Side-chain replacements in a nanobody against a guanylate cyclase domain-containing protein

The starting design was a 125-residue nanobody, modelled with all three CDR loops against a guanylate cyclase domain-containing protein from Thermomonosporaceae.

Target: MNRTIIGTDIVGFGHDRRRDAGTQAFLRDRMYGVLSDAFKITGLPWEDCRFEDRGDGVLIITPLDVDPAEAMDPLAHHLAALLRHANRLANPISRLRLRVAVHSGRVHEDPFGVHGDAVNHMARLLDAAAFKDAIEDAGADVGLLVSGALFGEATAASIMVNPAAYREIEVTNKETRTVAHLWLSA

Starting nanobody: DVQLVESGGGLVNPGGSLRLSCAASGRTSSILTMGWFRQAPGKEREFVVAINFFGGTKDAVSLEGRFTISRDNAKNTVYLQINSLRPEDTAVYYCASLSNNTLDYVDDPEYANYWGQGTLVTVSS

A model of the two together, with the target as the first chain:
């Protein structure tokens, strides 16, 4: 049975030398607040998700009964609005910007966390250079990258996804190239 | 990283009550589950109770509901209310935290990410 796998990373979290431990703690608190609000407004079951904090982001695994399309356009629009509000008075070091990757697949759990090929695929999308470059080039507060498999399934099966809001990008890892679909906030 | 500091321990009479506190500092947003363990002299550390950040709880069945956990997220603090104290409750009580919200593994001390220094509770016999 497939679960929706959502990964988030704070843009520039530990690479900006001006972001000390206090700023990092602030950005992390803001991320969790924004994600919680966005899930609840979208109708995603925040309290029933499996969470794993990763320091500079979080891994979120939804229950089985969630339509993964809800984590695409509907979630992305709410995240963008909430981040625009949160960033109204921010300076460059306190501005919260998020990369979000979404995939659907089988998840395996053990005492140390969650794992599996689907989790690894989501992680590769989240860390992809093309994704990082695109959000920086646009100056966007939110980037959402959806796996090719999920995008194909969701656009064929669900009317809540607007394919025209995404653009195709290539994601390269090692010797392989895969296709993913990018949404950027305005 | 995360620091956990327990307080509220002391000497109490049998049948009495005590409220322990555990205050978290540092990377507190990484703390998704907090709990209490205890260690009596000559015994292994044992699970008491835990709470995740949604308020879900798990407690040790052998303690018969005498131990209640609550959480104040604004203060990054959890509380352990201990009622109907018995001499066998004498132990050092430890606070622990995890960076996930599951309650499935919370009763195994090997999976705790951070520990406090402990606070001693002594129940006179």
């Amino acid at each position: 049975m497939n679960r929706t796998i959502i990964g988030t990373d704070i843009v520039g979290f530990g690479h900006d030398r001006r972001r000390d431990a206090g700023t990092q703690a602030f950005l992390r608190d803001r991320m969790y607040g924004v994600l919680s609000d966005a899930f609840k407004i979208t109708g995603l079951p925040w309290e029933d998700c499996r969470f794993e904090d990763r320091g500079d982001g979080v891994l979120i695994i939804t229950p089985l009964d969630v339509d993964p399309a809800e984590a695409m356009d509907p979630l992305a629009h709410h995240l963008a609005a909430l981040l625009r509000h949160a960033n109204r008075l921010a300076n460059p070091i306190s501005r919260l910007r998020l990369r979000v990757a979404v995939h659907s697949g089988r998840v395996h759990e053990d005492p140390f966390g969650v794992h599996g090929d689907a989790v690894n695929h989501m992680a590769r999308l989240l860390d992809a250079a093309a994704f990082k470059d695109a959000i920086e080039d646009a100056g966007a507060d939110v980037g959402l990258l959806v796996s090719g498999a999920l995008f194909g399934e969701a656009t064929a099966a669900s009317i809540m996804v607007n394919p025209a809001a995404y653009r195709e990008i290539e994601v390269t890892n090692k010797e392989t190239r895969t296709v993913a679909h990018l949404w950027l906030s305005a | 990283d995360v620091q956990l500091v327990e307080s509220g321990g002391g000497l109490v009479n049998p049948g009495g009550s005590l409220r322990l506190s555990c205050a978290a500092s540092g990377r507190t947003s990484s703390i998704l589950t907090m709990g209490w363990f205890r260690q009596a002299p000559g015994k292994e550390r044992e699970f008491v109770v835990a709470i995740n950040f949604f308020g879900g709880t798990k407690d040790a069945v052998s303690l018969e509901g005498r131990f209640t956990i609550s959480r104040d997220n604004a203060k990054n603090t959890v509380y352990l209310q201990i009622n109907s104290l018995r001499p066998e409750d004498t132990a050092v009580y430890y606070c622990a935290s995890l960076s996930n919200n599951t309650l499935d593994y919370v009763d195994d001390p090997e999976y705790a990410n951070y520990w406090g220094q402990g606070t001693l509770v002594t129940v006179s016999s």

Numbering is sequential along each chain. In CDR1, Ser29 hydrogen-bonded to target Arg28, with the like-charged binder Arg27 nearby. Binder Leu32, Phe54 and Asn101 gathered around target Phe51. Elsewhere in CDR3, Ser99 paired with the backbone of target Asp53, while Tyr105 and Tyr111 rested against the target loop spanning Asp110 to Phe112. All structures and binding effects here are computed, and experiments would be needed to confirm them.

The first round compared Thr102Asn with the starting design, and predicted binding was better. Threonine had only rested against target Arg50. Asparagine kept that contact and added a hydrogen bond to target Glu109, probably because its amide reaches farther. This variant became the current lead.

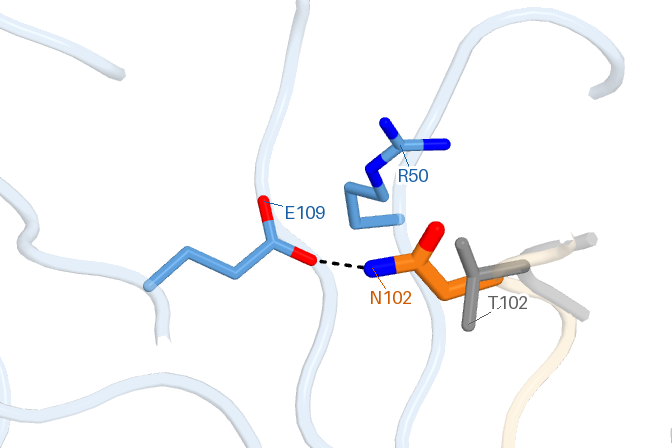
Thr102Asn beside target Arg50 and Glu109, with the old side chain gray, the new one orange and target residues blue. Throughout, dashed lines are the polar contacts of just the one model drawn; a bond that most other predictions lack is treated as absent in the text.

When Arg27Lys/Ser29Gly was introduced in round two, the predicted complex was much weaker, with no reliable placement of the binder. Lysine retained the positive charge near target Arg28, while glycine removed the hydroxyl of a serine that had hydrogen-bonded to target Arg28 and Asp29. That loss is a plausible cause, though neither replacement was tested alone.

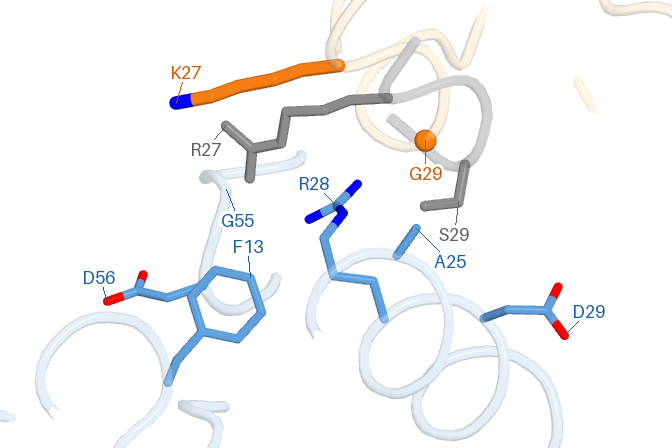
Arg27Lys/Ser29Gly near target Arg28 and Asp29.

Under Tyr111Phe, in round three, predicted binding was severely impaired. The tyrosine had lain against target Pro111 and Phe112, and the variant found no dependable binding position. Phenylalanine lacks only the hydroxyl, which had no identified hydrogen-bond partner on the target, so the contacts do not explain the result.

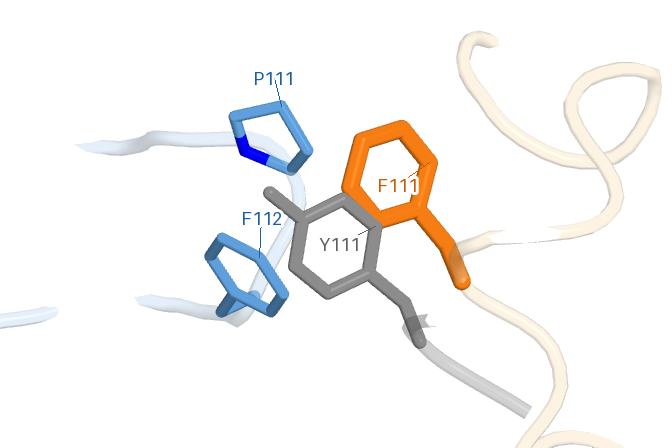
Tyr111Phe beside target Pro111 and Phe112.

Round four's Phe54Leu/Tyr105Phe boosted predicted affinity. Leu54 still touched target Glu47 and Phe51 but gave up Trp46, and Phe105 met target Asp110 and Pro111 as tyrosine had. Binder Leu32 gained contact with target Asp53, and binder Asn101 with target Arg50. Binder Ser29 traded its hydrogen bond to target Asp29 for a backbone one to Arg28. The smaller side chains may have let the loops settle differently, and both were carried forward.

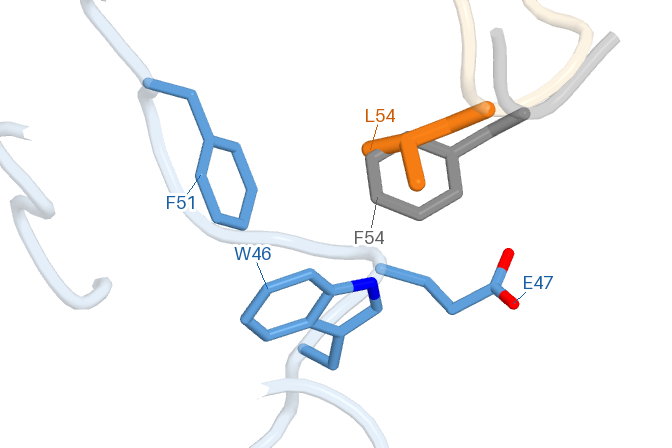
Phe54Leu beside target Trp46, Glu47 and Phe51.

With Asn102Gly in round five, predicted binding went down sharply, and the binder's position became uncertain. Glycine could supply neither asparagine's packing against target Arg50 nor its hydrogen bond to Glu109. Glycine also loosens a loop, which may have added to the cost.

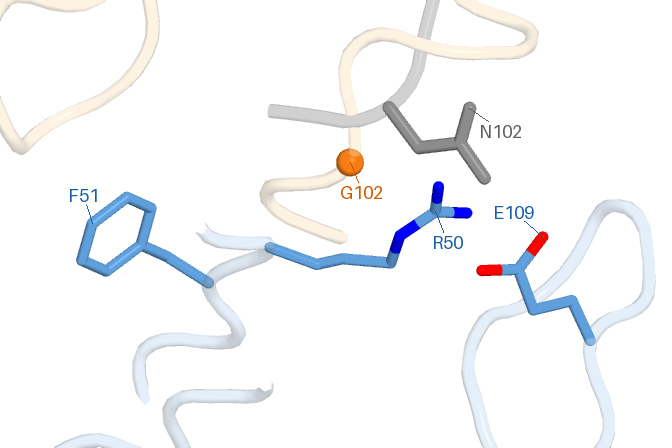
Asn102Gly near target Arg50, Phe51 and Glu109.

Round six set Ser30Asp/Tyr111Trp against the current lead, and the prediction was far worse, with no trustworthy docking. Ser30 had only grazed target Arg28 and Asp53, and Tyr111 had leaned on target Pro111. Aspartate might have been repelled by Asp53, or tryptophan might have been too bulky for that loop. The pairing left this unresolved.

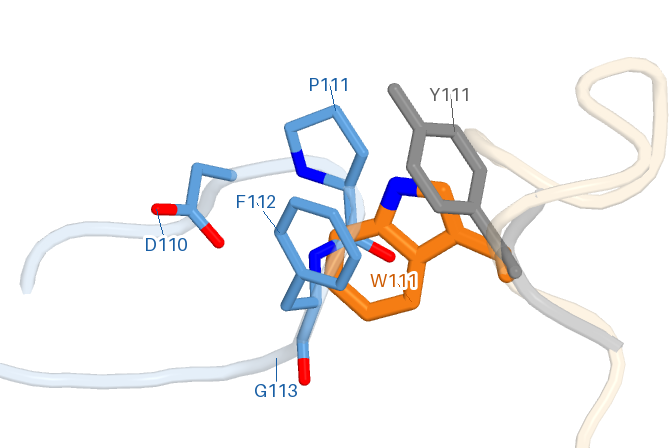
Tyr111Trp laid onto the earlier design's pose, beside target Asp110, Pro111, Phe112 and Gly113.

Once Leu54Arg/Asn101Asp was introduced in round seven, the modelled complex was much weaker and lacked a convincing arrangement. Leu54 had touched target Glu47 and Phe51, and Asn101 had hydrogen-bonded to the backbone of target Cys49 and Phe51. Both replacements put charge beside a hydrophobic ring, and aspartate cannot donate side-chain hydrogen bonds as asparagine does. Either could have been responsible.

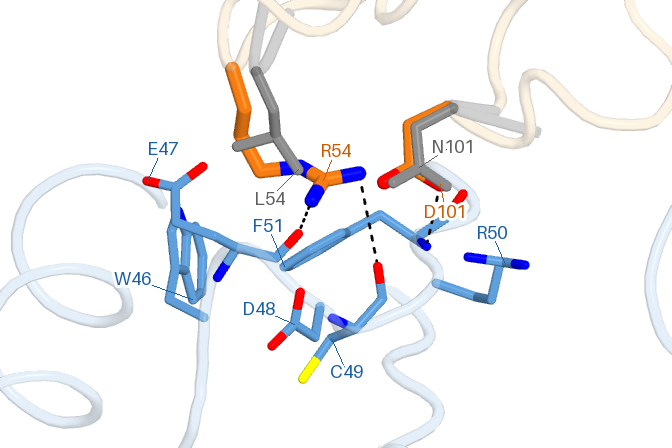
Leu54Arg/Asn101Asp along target residues Trp46 to Phe51.

In round eight, predicted binding under Asn101Gly was greatly impaired, and no reliable complex emerged. Glycine could in principle keep the backbone pairing with target Phe51, but had no side chain to bond to the strand or rest on Arg50 and Phe51. The backbone alone apparently was not enough.

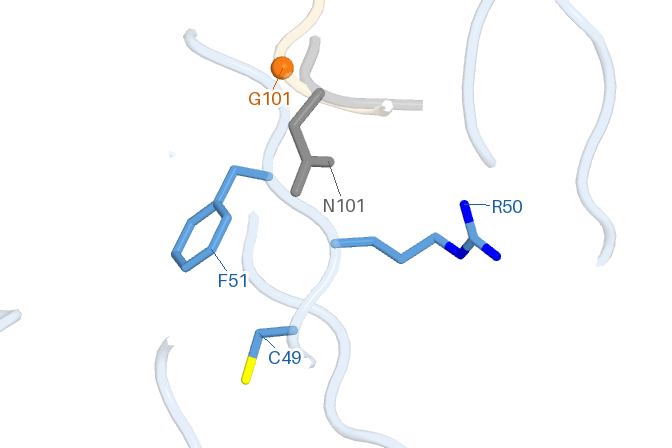
Asn101Gly beside target Cys49, Arg50 and Phe51.

The Gly56Lys replacement of round nine raised predicted affinity. Glycine had made no lasting contact, whereas lysine formed a salt bridge with target Asp48 and a hydrogen bond to the backbone of Glu47. A long, positive side chain seemed well suited to this acidic helical patch, and it joined the current lead.

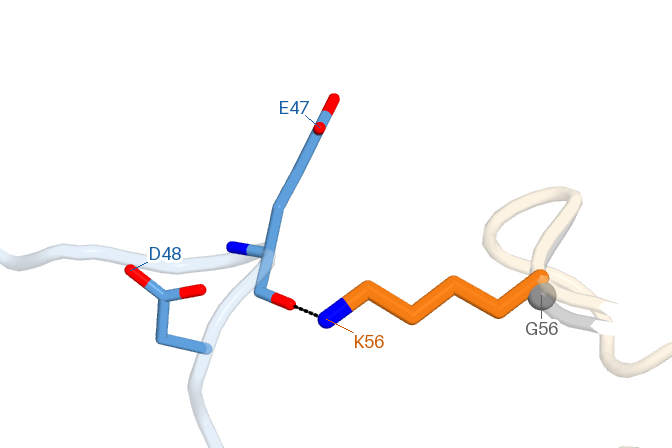
Gly56Lys beside target Glu47 and Asp48.

With Asp108Glu/Ala112Tyr in round ten, predicted binding went up. Neither position held a steady contact with the target, before or after. Binder Ser29 lost its backbone hydrogen bond to target Arg28, and binder Asp104 no longer sat near the like-charged target Glu109. Less repulsion may have helped, but the contacts offer no direct explanation. Both replacements were kept.

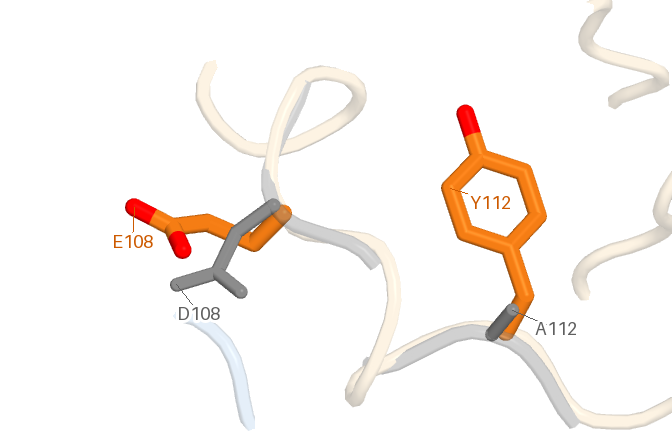
Asp108Glu/Ala112Tyr, with no target residue close enough to be drawn.

Round eleven compared Leu32Asp with the current lead, and predicted binding was far worse. Leucine had covered target Phe51, Glu52 and Asp53, while the variant could not be placed with confidence. Aspartate probably removed greasy cover from the ring and brought a negative charge up to two acids.

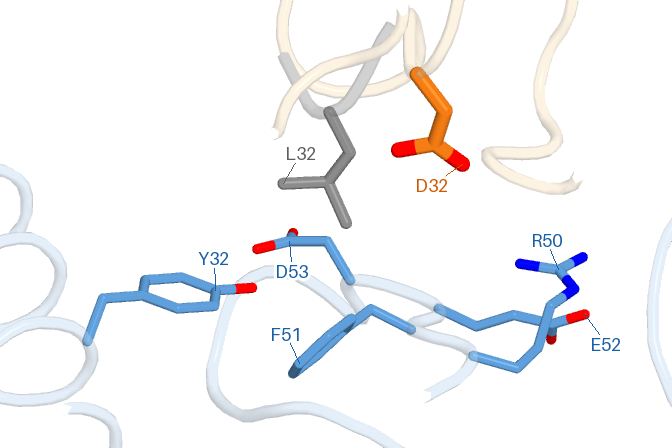
Leu32Asp near target Tyr32 and the strand from Arg50 to Asp53.

When Ser99Arg was introduced in round twelve, the predicted complex was much weaker and its geometry uncertain. Serine had paired backbone to backbone with target Asp53. Arginine might look like a natural partner for that acid, but such pairing needs a close approach, which its bulk may have prevented.

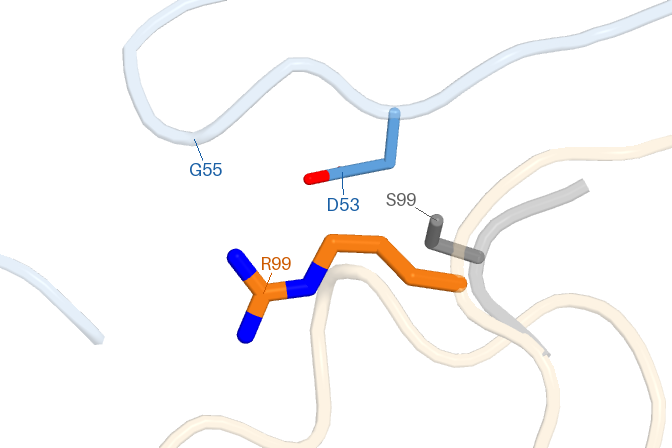
Ser99Arg laid onto the earlier design's pose, beside target Asp53 and Gly55.

Predicted binding under Ser99Arg/Tyr111Phe, in round thirteen, was again severely impaired. With no credible placement, neither the backbone pairing with target Asp53 nor the ring contact with target Pro111 and Phe112 could be confirmed. Each replacement had been costly alone, and combining them brought no rescue.

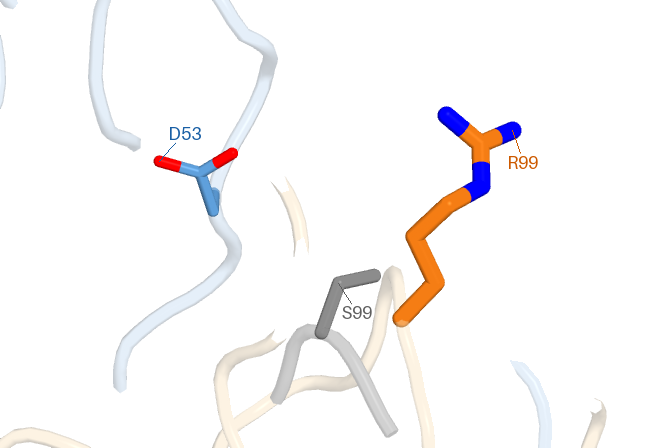
Ser99Arg beside target Asp53.

In round fourteen, Met34Thr/Asn101Ser left predicted affinity about the same. Position 34 had no steady target contact in either form. Ser101 lost asparagine's contacts with target Cys49 and Arg50 but kept the packing and hydrogen bonds with Phe51, while binder Leu54 picked up target Trp46. A small hydrogen-bond donor apparently could do what glycine could not, at least alongside Thr34. The current lead stayed unchanged.

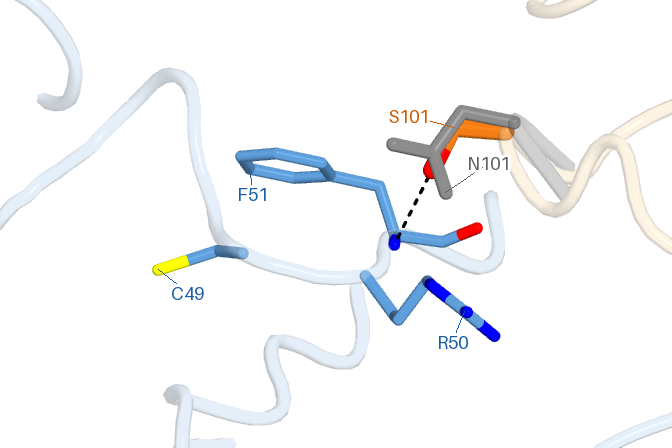
Asn101Ser beside target Cys49, Arg50 and Phe51.

With Asn101Ser/Tyr111Phe in round fifteen, predicted binding went down. Ser101 again held target Phe51 without Cys49 or Arg50, and binder Asn102 also lost its packing against Arg50. Phe111 still lay on target Pro111 and Phe112, so the hydroxyl was not essential for that contact. The looser hold on Arg50 may have mattered, though the two replacements could not be separated.

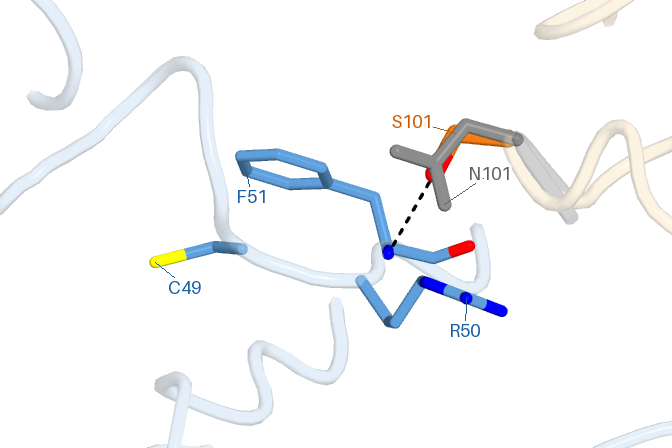
Asn101Ser near target Cys49, Arg50 and Phe51.

The best design overall was therefore the one from round ten, carrying Phe54Leu/Gly56Lys/Thr102Asn/Tyr105Phe/Asp108Glu/Ala112Tyr. Its predicted binding was far better than the start's, with moderate confidence in the modelled interface.

Final nanobody: DVQLVESGGGLVNPGGSLRLSCAASGRTSSILTMGWFRQAPGKEREFVVAINFLGKTKDAVSLEGRFTISRDNAKNTVYLQINSLRPEDTAVYYCASLSNNNLDFVDEPEYYNYWGQGTLVTVSS

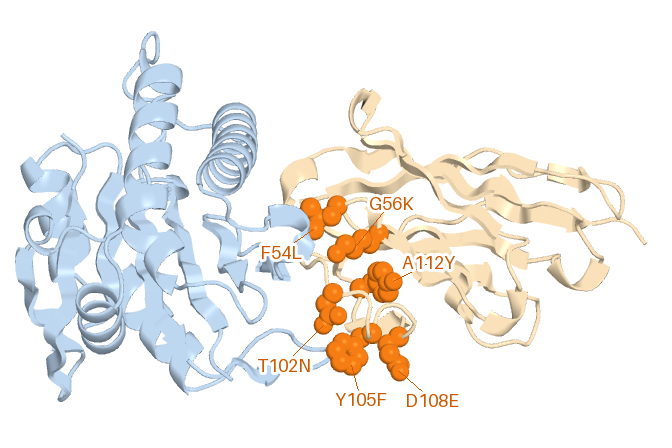
The whole final complex, with the target pale blue, the binder pale orange and side chains that differ from the start as orange spheres.

The predictions favored a binder built around the target strand from Arg50 to Asp53. Target Phe51 was covered by hydrophobic binder residues Leu32, Phe53 and Leu54, and the strand's backbone was held by a small Ser99 and a neutral donor at binder position 101, with asparagine making more contacts than serine. Around this core, the favored partners were Asn102 for target Arg50 and Glu109, Asp104 for a salt bridge to target Arg50, Lys56 for target Asp48, and Ser29 for target Arg28. The target's Asp110 to Phe112 loop took aromatic rings, with phenylalanine at binder position 105 and tyrosine preferred at 111.

The predictions argued against an acid at binder position 32, arginine at 99, glycine at 101 or 102, and phenylalanine at 111. Charges at 54 and 101, glycine at 29, aspartate at 30 and tryptophan at 111 also deserve caution, although each was seen only in combination.